Nanobody variants against the chaperone EcpD

The target is the chaperone protein EcpD from Gammaproteobacteria.

Target sequence: MTRSLYRFTFMPQITRTARRWAALSLCLMSFASTHASASVTLLGNRVIYPAEAREKTLQFTNDDGTPALIQIWLDINNPKSTPENADAPFIASPQIFRMNPHSGQMVRLSFVGQPLPRDRESLFYLNFLQVPAVRQTDSDKNKLLLVVTNRLKVFYRPAGLAGDANHVIDRLSLRQAGNALHVDNPTGYYANVSQAAILSGAKRTVIPQADLIPPFSQASWPVNGEVRQVALRVINDYGVEITRTLSVAR

Starting nanobody, numbered sequentially rather than by an antibody scheme: QVQLVESGGGLVQAGGSLRLSCAASGRTYSVAVVGWFRRAPGKEREFVATIALIDGYTFYTDSVKGRFTISRDHAKNTVSLQMNSLRPEDTAVYYCAARSLIVFSTRQEEYSYWGQGTRVTVSA

Backbone model:
């Protein structure tokens, strides 16, 4: 599960009127801070690894007032992976580290595998485990230790792919054949579909089978009745959901 | 790909001391937590002590607390269990175990790597 961090920065000058405005802005900043749950985050909610890069630097930040321990591992496609069965061809340095409150840590990610296709993206997953470094004493053994695991997509992206990863949704096409909706991804990028919904007048019906579509691939989703329009949501490189209403061909 | 070898077991009189060692080899970067377990004759294997290698955090079962000390020897890449004030009920085969997650556990099924065990006998 990926999470975006939103930050607001401002430096007001001190005058009588600016002080009152600054106090209101400070209150709004305080509310925004409480909404951005205290935790360790990776800058961005996905990793784009250029295939030609020797390494990609990842920036972790601990925006909490308590220290944390972090453990990183990468897998090909096993949501239940562990550090011991991690199988993606990457090295993260460091893999295990402590973060002081309000601190940052840079991690180097290096691809170390066999050559991958150069006409399309390859997909891997980065996991990081966050453990509160505020440890229980022996007398506090009954306290519940909160452990948070985060899982992000890693796109291994060759240079020179046609088009643009942020506009994949504009390249998707839909057609209906009987009770199946076919969705074609003609690009070398993954189409990270987060939702698809059939639109019929004012009615909106979610297609529960809608999911990620690999490069140069088609998805087939079951549907009932005539489908004329579909609202697709696709997540772009910046982690932003882009929504488009697409017409269904016959 | 991690091998664990225990040493230091033996026969000791009640009130005495022993120091067990657990040496790791192979992909030792996969070892984040080391635990000691023991199996007494006719009983199930039970948790004894654990150490998290990143920060040295330790946790002990109640029956050994204050008598046993788990520690890491960074120079030798080993984990030791110092057992003081030994009692006849401490008689068991002692096993070193490791897991790759940085969260400690008292549950043996959460440890992926195991040594062969070393016998400790405490005579009255």
């Amino acid at each position: 599960m990926t999470r975006s961090l939103y930050r607001f920065t401002f430096m007001p000058q001190i005058t009588r009127t600016a002080r009152r405005w600054a106090a209101l802005s400070l209150c709004l900043m305080s509310f925004a801070s409480t909404h951005a749950s205290a935790s360790v985050t990776l800058l961005g909610n996905r990793v784009i690894y250029p295939a030609e890069a020797r390494e990609k630097t990842l920036q972790f930040t601990n925006d909490d007032g308590t220290p944390a321990l972090i453990q990183i591992w990468l897998d090909i496609n096993n949501p239940k992976s562990t550090p011991e069965n991690a199988d993606a061809p990457f090295i993260a340095s460091p893999q295990i580290f402590r973060m002081n409150p309000h601190s940052g840590q840079m991690v180097r990610l290096s691809f170390v595998g066999q050559p991958l296709p150069r006409d399309r993206e390859s997909l891997f997953y980065l996991n990081f485990l966050q453990v509160p470094a505020v440890r229980q004493t022996d007398s506090d053994k009954n306290k519940l230790l909160l452990v948070v695991t985060n899982r992000l997509k890693v796109f291994y992206r060759p240079a020179g792919l046609a088009g643009d990863a942020n506009h994949v949704i504009d390249r998707l096409s839909l057609r209906q054949a009987g009770n199946a909706l076919h969705v074609d991804n003609p690009t070398g990028y993954y189409a990270n579909v987060s939702q698809a919904a059939i639109l019929s007048g004012a009615k909106r019906t979610v297609i529960p089978q809608a999911d990620l579509i690999p490069p140069f691939s088609q998805a087939s989703w079951p549907v009932n009745g005539e489908v004329r329009q579909v609202a697709l949501r696709v997540i772009n490189d910046y982690g932003v959901e882009i929504t488009r209403t697409l017409s269904v061909a016959r | 790909q991690v091998q664990l070898v225990e040493s230091g077991g033996g026969l000791v009189q009640a009130g005495g001391s022993l120091r067990l060692s657990c040496a790791a080899s192979g992909r030792t970067y996969s070892v984040a937590v080391v635990g000691w377990f023991r199996r007494a004759p006719g009983k199930e294997r039970e948790f004894v002590a654990t150490i998290a290698l990143i920060d040295g955090y330790t946790f002990y079962t109640d029956s050994v607390k204050g008598r046993f000390t788990i520690s890491r020897d960074h120079a030798k890449n080993t984990v030791s269990l110092q057992m003081n004030s030994l009692r006849p009920e401490d008689t068991a085969v002692y096993y070193c175990a490791a897991r790759s997650l940085i969260v400690f556990s008292t549950r043996q099924e959460e440890y992926s790597y195991w040594g062969q065990g070393t016998r400790v006998t405490v005579s009255a």

Every structure and outcome here is a computed prediction, with no laboratory measurement behind it.

Trial 1 makes two changes to the starting design, our first baseline: D55->W in CDR2 and S100->N in CDR3. Under this variant, interaction with the target is predicted to be strongly disfavored. In the baseline, binder D55 forms a salt bridge with target R135, while binder S100 hydrogen bonds to target E84 and, through its backbone, to target Q71. The variant cannot be placed reliably on the target, so its contacts are unknown. Tryptophan removes a charge and asparagine needs more room than serine, but either change could be responsible. Neither is kept.

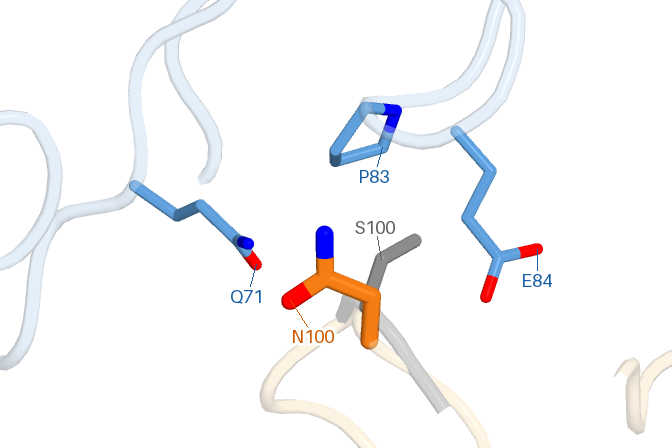
Binder change S100->N with target Q71, P83 and E84, showing the old side chain in gray, the new one in orange and target residues in blue. Dashes in these pictures mark polar contacts in a single prediction; the text counts only contacts that most of the models share.

Trial 2 tests I102->V in CDR3. This change within the binding region disfavors predicted binding. Binder I102 rests against target L69, I70, Q71, I96 and V131, and its backbone hydrogen bonds to that same Q71. Valine is also branched and hydrophobic, only one carbon smaller. The variant yields no dependable arrangement of the complex, so contacts cannot tell us why the trim is costly in this background. The baseline stays as it is.

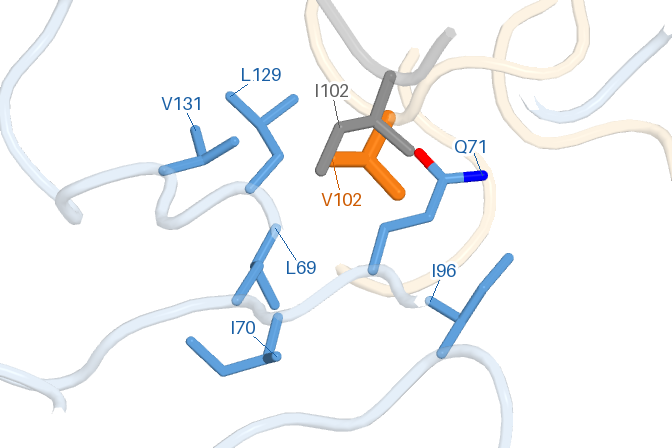
Binder change I102->V among target L69, I70, Q71, I96, L129 and V131.

Trial 3 introduces S30->L in CDR1. Placed in the baseline, it appears favorable to modelled binding. The serine has no consistent partner, whereas the leucine lies against target P83 and E84. A proline ring and the carbon stem of a glutamate both offer nonpolar surface, which a longer hydrophobic side chain probably covers better. Elsewhere, binder L101 picks up target L129, and binder S100 loses its packing against target E84. L30 joins the baseline.

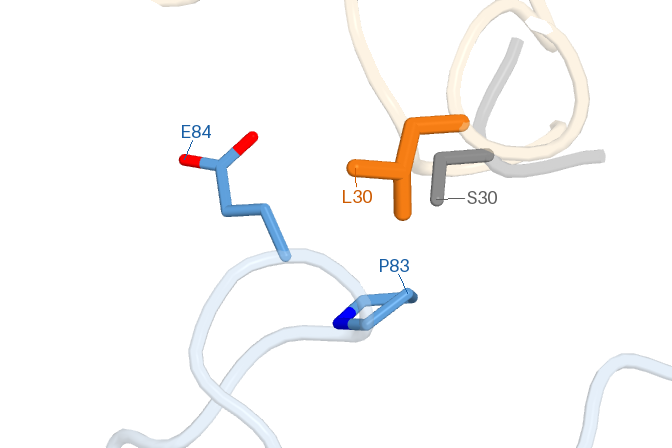
Binder change S30->L beside target P83 and E84.

Trial 4 tries S100->K in CDR3. Predicted binding under this change is severely impaired. In the baseline, binder S100 sits against target P83 and hydrogen bonds to target Q71 and E84. With lysine, no trustworthy binding geometry emerges. A positive charge near a glutamate looks attractive on paper, but a long side chain may not fit where serine makes a short-range hydrogen bond. That reading also agrees with the asparagine variant in trial 1. S100 stays.

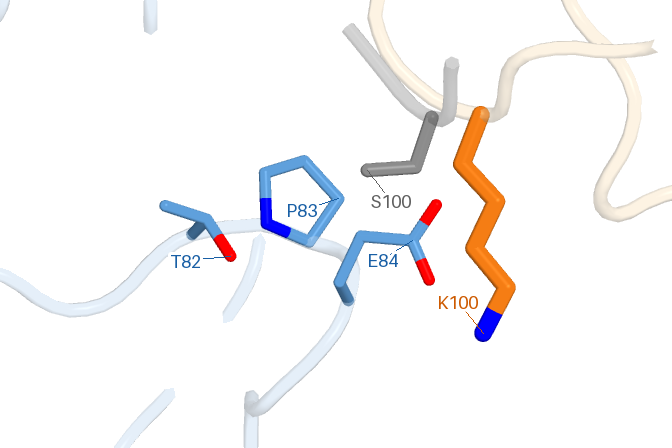
Binder change S100->K beside target T82, P83 and E84.

Trial 5 makes the change A52->I in CDR2. It is predicted to make the nanobody bind better. The alanine has no stable contact, and even the isoleucine only grazes target L69. More happens around it: binder D55 now meets target L69, binder Y57 meets target V134, and the backbone of binder T58 hydrogen bonds to target Q136. In exchange, binder S100 loses target P83, and binder L101 loses target W73 and L129. The benefit may therefore be indirect, with a moderately larger side chain settling CDR2 against the target. I52 is carried forward alongside L30.

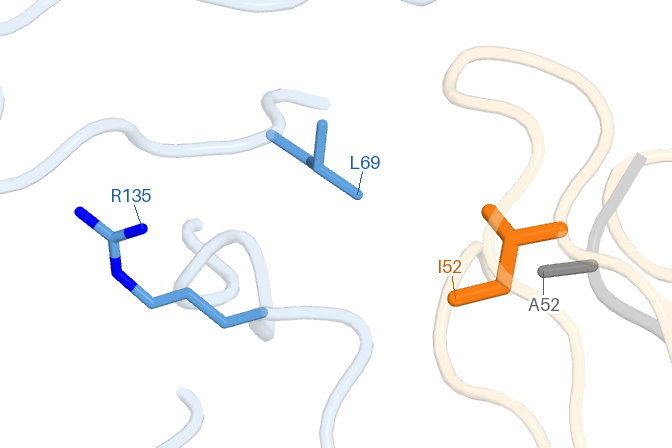
Binder change A52->I with target L69 and R135.

Trial 6 combines Y57->W in CDR2 with I102->Y in CDR3. Under this variant, interaction is expected to be heavily disfavored. Binder Y57 normally lies along the target loop at V134, R135 and Q136, while binder I102 occupies the largely hydrophobic patch around target L69 and I96. The variant's placement is too uncertain to read new contacts from. Both replacements add aromatic bulk where the partners already touch, so crowding is plausible, though we cannot say at which site. Both are dropped.

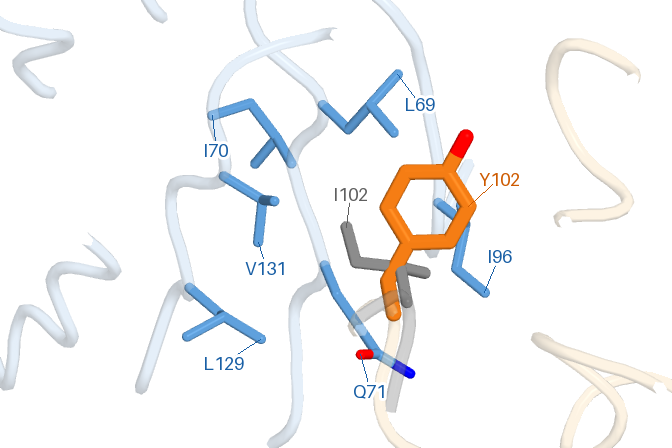
Binder change I102->Y, laid onto the baseline's pose, with target L69, I70, Q71, I96, L129 and V131.

Trial 7 pairs I52->W in CDR2 with I102->M in CDR3. Together these changes strongly disfavor computed binding. Binder W52 reaches target L69, V131 and V134, well beyond the light touch of isoleucine. Binder M102 keeps target L69, I70 and Q71, including the backbone hydrogen bond, but gives up target I96 and V131. Binder L101 regains target W73 and L129, while binder D55 loses target L69 and binder V103 loses target V131. The tryptophan may be displacing its neighbors, or flexible methionine may fit less well than a branched residue. Notice that a side chain can gain contacts while the design as a whole suffers. The baseline is unchanged.

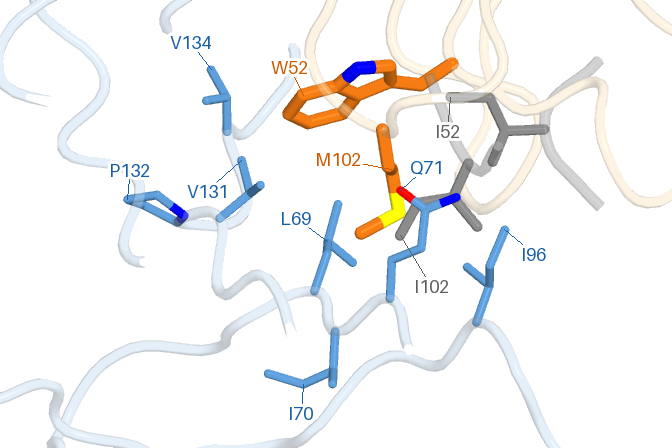
Binder changes I102->M and I52->W with target L69, I70, Q71, I96, V131, P132 and V134.

Trial 8 makes two CDR1 changes, L30->S and V33->A. In the baseline, the pair seems highly unfavorable to predicted binding. Returning to serine removes the contact with target P83 and E84, while binder position 33 has no regular partner as either valine or alanine. Binder L101 gains target W73, but CDR2 loosens: binder Y57 leaves target V134, and binder T58 loses its hydrogen bonds to target Q136. Trial 3 suggests that losing the leucine explains part of the drop. Binder V33 might support the loops from within, but its effect is not isolated. Neither change is kept.

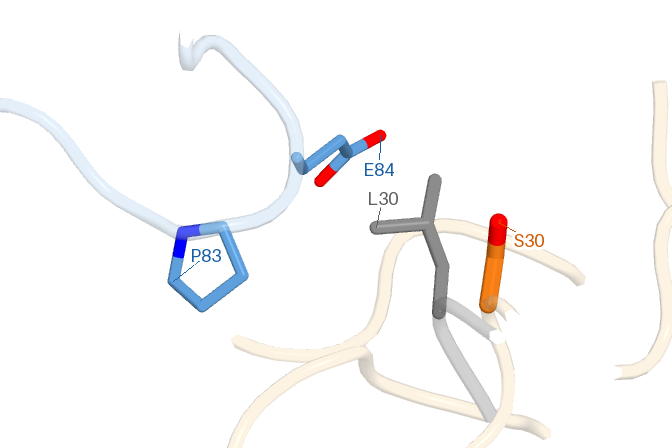
Binder change L30->S beside target P83 and E84.

Trial 9 tests T58->A in CDR2. Modelled binding under this change is preserved. Threonine hydrogen bonds to target Q136 through both side chain and backbone, and alanine retains the backbone bond. Binder I52 also settles more fully against target L69. The hydroxyl thus appears dispensable, perhaps because water serves about as well as a partner for the glutamine. With no clear gain, the baseline keeps T58.

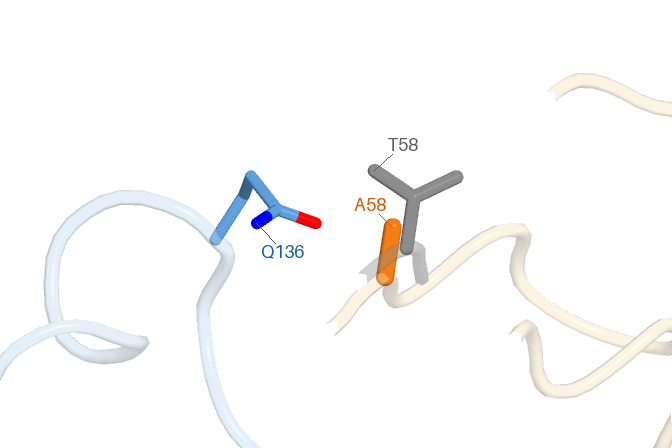
Binder change T58->A next to target Q136.

Trial 10 tries V103->M in CDR3. The nanobody is predicted to bind about as well as before. Valine touches target V131 and V147, whereas methionine touches only the latter. This hydrophobic site seems to tolerate some variation in shape without rewarding extra length. V103 remains.

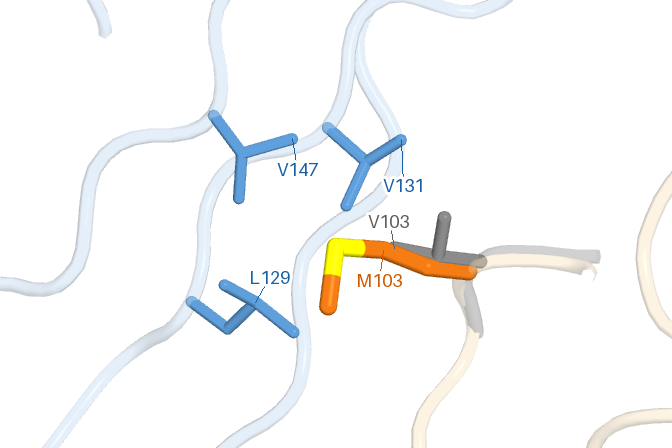
Binder change V103->M with target L129, V131 and V147.

Trial 11 combines F59->L in CDR2 with I102->V in CDR3. Under this variant, interaction is predicted to be favored. Binder F59 has no lasting contact in the baseline, and the leucine just brushes target S139. Binder V102 lets go of target I70 and V131 but holds target L69, Q71 and I96, along with the backbone hydrogen bond. Meanwhile, binder I52 closes up against target L69, and binder F104 gains target L145.

Compare trial 2, where I102->V alone is predicted to weaken binding. The difference could come from F59->L, from the L30 and I52 now in the binder, or from their combination, and the contacts do not settle it. Both changes enter the baseline, and neither can take the credit alone.

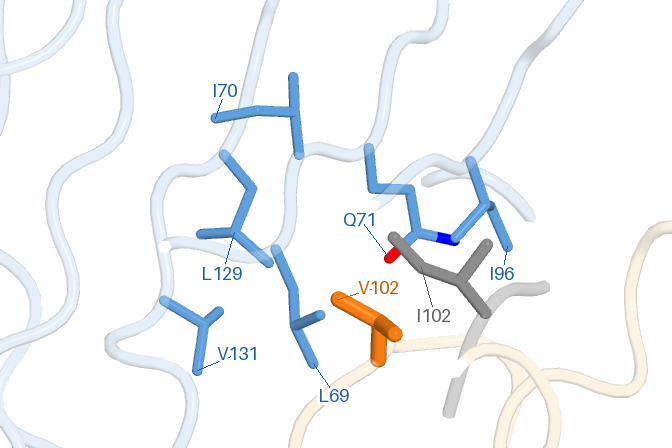
Binder change I102->V with target L69, I70, Q71, I96, L129 and V131.

Trial 12 introduces Y29->S in CDR1. This change has a neutral influence on predicted binding. Tyrosine and serine both make only glancing contact with target Q95 and I96, so the aromatic ring probably contributes little to the interface. The baseline retains Y29.

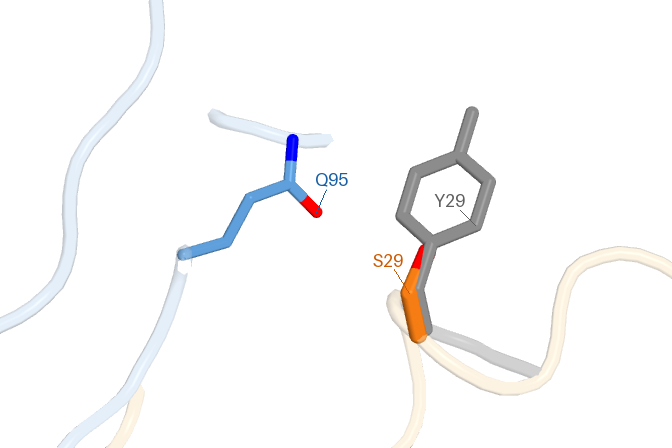
Binder change Y29->S near target Q95.

Trial 13 pairs Y57->Q in CDR2 with Y113->G in CDR3. Placed in the baseline, they appear unfavorable to computed binding. Binder Y57 spans target V134, R135, Q136 and S139, while the glutamine contacts target A133 instead. Glycine removes the packing of binder Y113 against target E84. The nanobody also shifts on the target, with binder T58 losing its hydrogen bonds to target Q136 and binder F104 losing target L145. One or both tyrosines may brace the orientation with their broad rings. Both tyrosines stay.

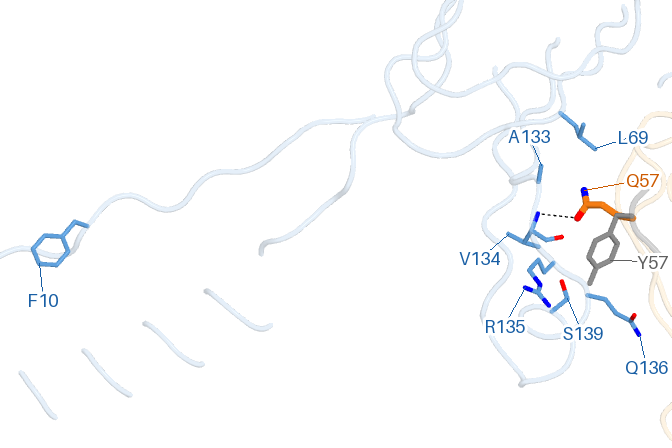
Binder change Y57->Q with target residues including A133, V134, R135, Q136 and S139.

Trial 14 applies T58->A in CDR2 to the baseline that now carries L59 and V102. Expected binding is again preserved. The side-chain hydrogen bond to target Q136 disappears and the backbone bond survives, although this time binder F104 also loses target L145. Similar outcomes in two backgrounds strengthen the inference that the hydroxyl matters little. The change is not adopted.

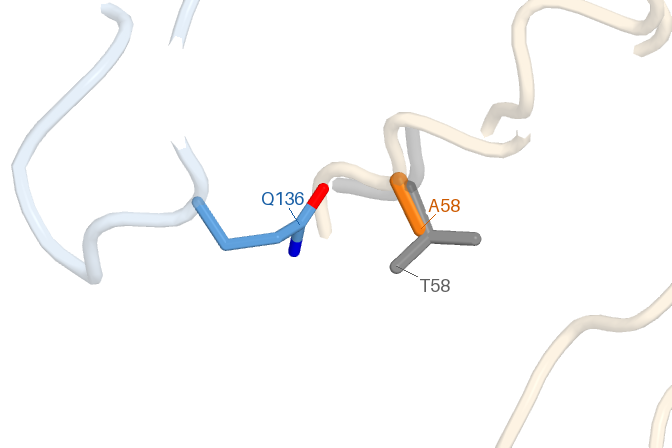
Binder change T58->A with target Q136.

The best design overall is the one from trial 11, carrying S30->L, A52->I, F59->L and I102->V. Its predicted binding is far better than that of the start, and its interface is modelled with confidence.

Final sequence: QVQLVESGGGLVQAGGSLRLSCAASGRTYLVAVVGWFRRAPGKEREFVATIILIDGYTLYTDSVKGRFTISRDHAKNTVSLQMNSLRPEDTAVYYCAARSLVVFSTRQEEYSYWGQGTRVTVSA

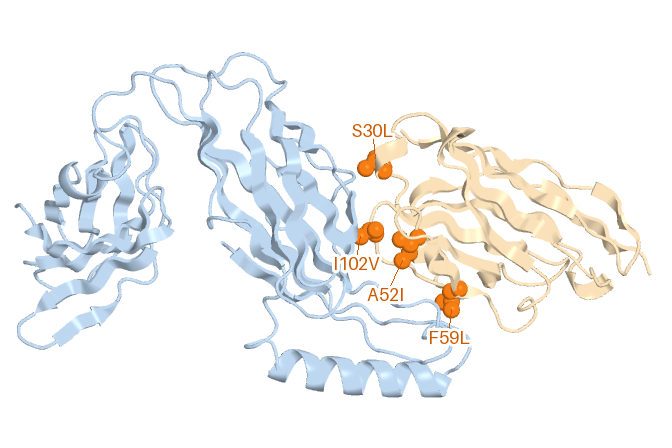
The whole final complex, with the target in pale blue, the binder in pale orange and side chains that differ from the start as orange spheres.

The predictions favor a binder that covers the target's strands with medium-sized hydrophobic side chains. Binder I52, I54 and V102 gather around target L69, with I54 extending to target I96 and F97, while binder V103 covers target V131 and V147. The backbones of binder residues 100 and 102 hydrogen bond to target Q71. Isoleucine is preferred to alanine at binder position 52, and a branched aliphatic residue suits position 102, where the choice between isoleucine and valine depends on the rest of the sequence.

At the target loop containing P83 and E84, the predictions favor leucine at binder position 30 and a small, hydrogen-bonding serine at 100, accompanied by binder L101, S112 and Y113. Along the target loop from V134 to S139, the favored design has tyrosine at binder position 57 and a backbone hydrogen bond from position 58. Serine at binder position 29, alanine at 58 and methionine at 103 are tolerated without gain.

The clearest thing to avoid is lysine at binder position 100. The predictions also argue against variants that put larger aromatics at binder positions 52, 55, 57 or 102, shrink 30 and 33 together, or remove the tyrosines at both 57 and 113, though each of those warnings rests on paired changes.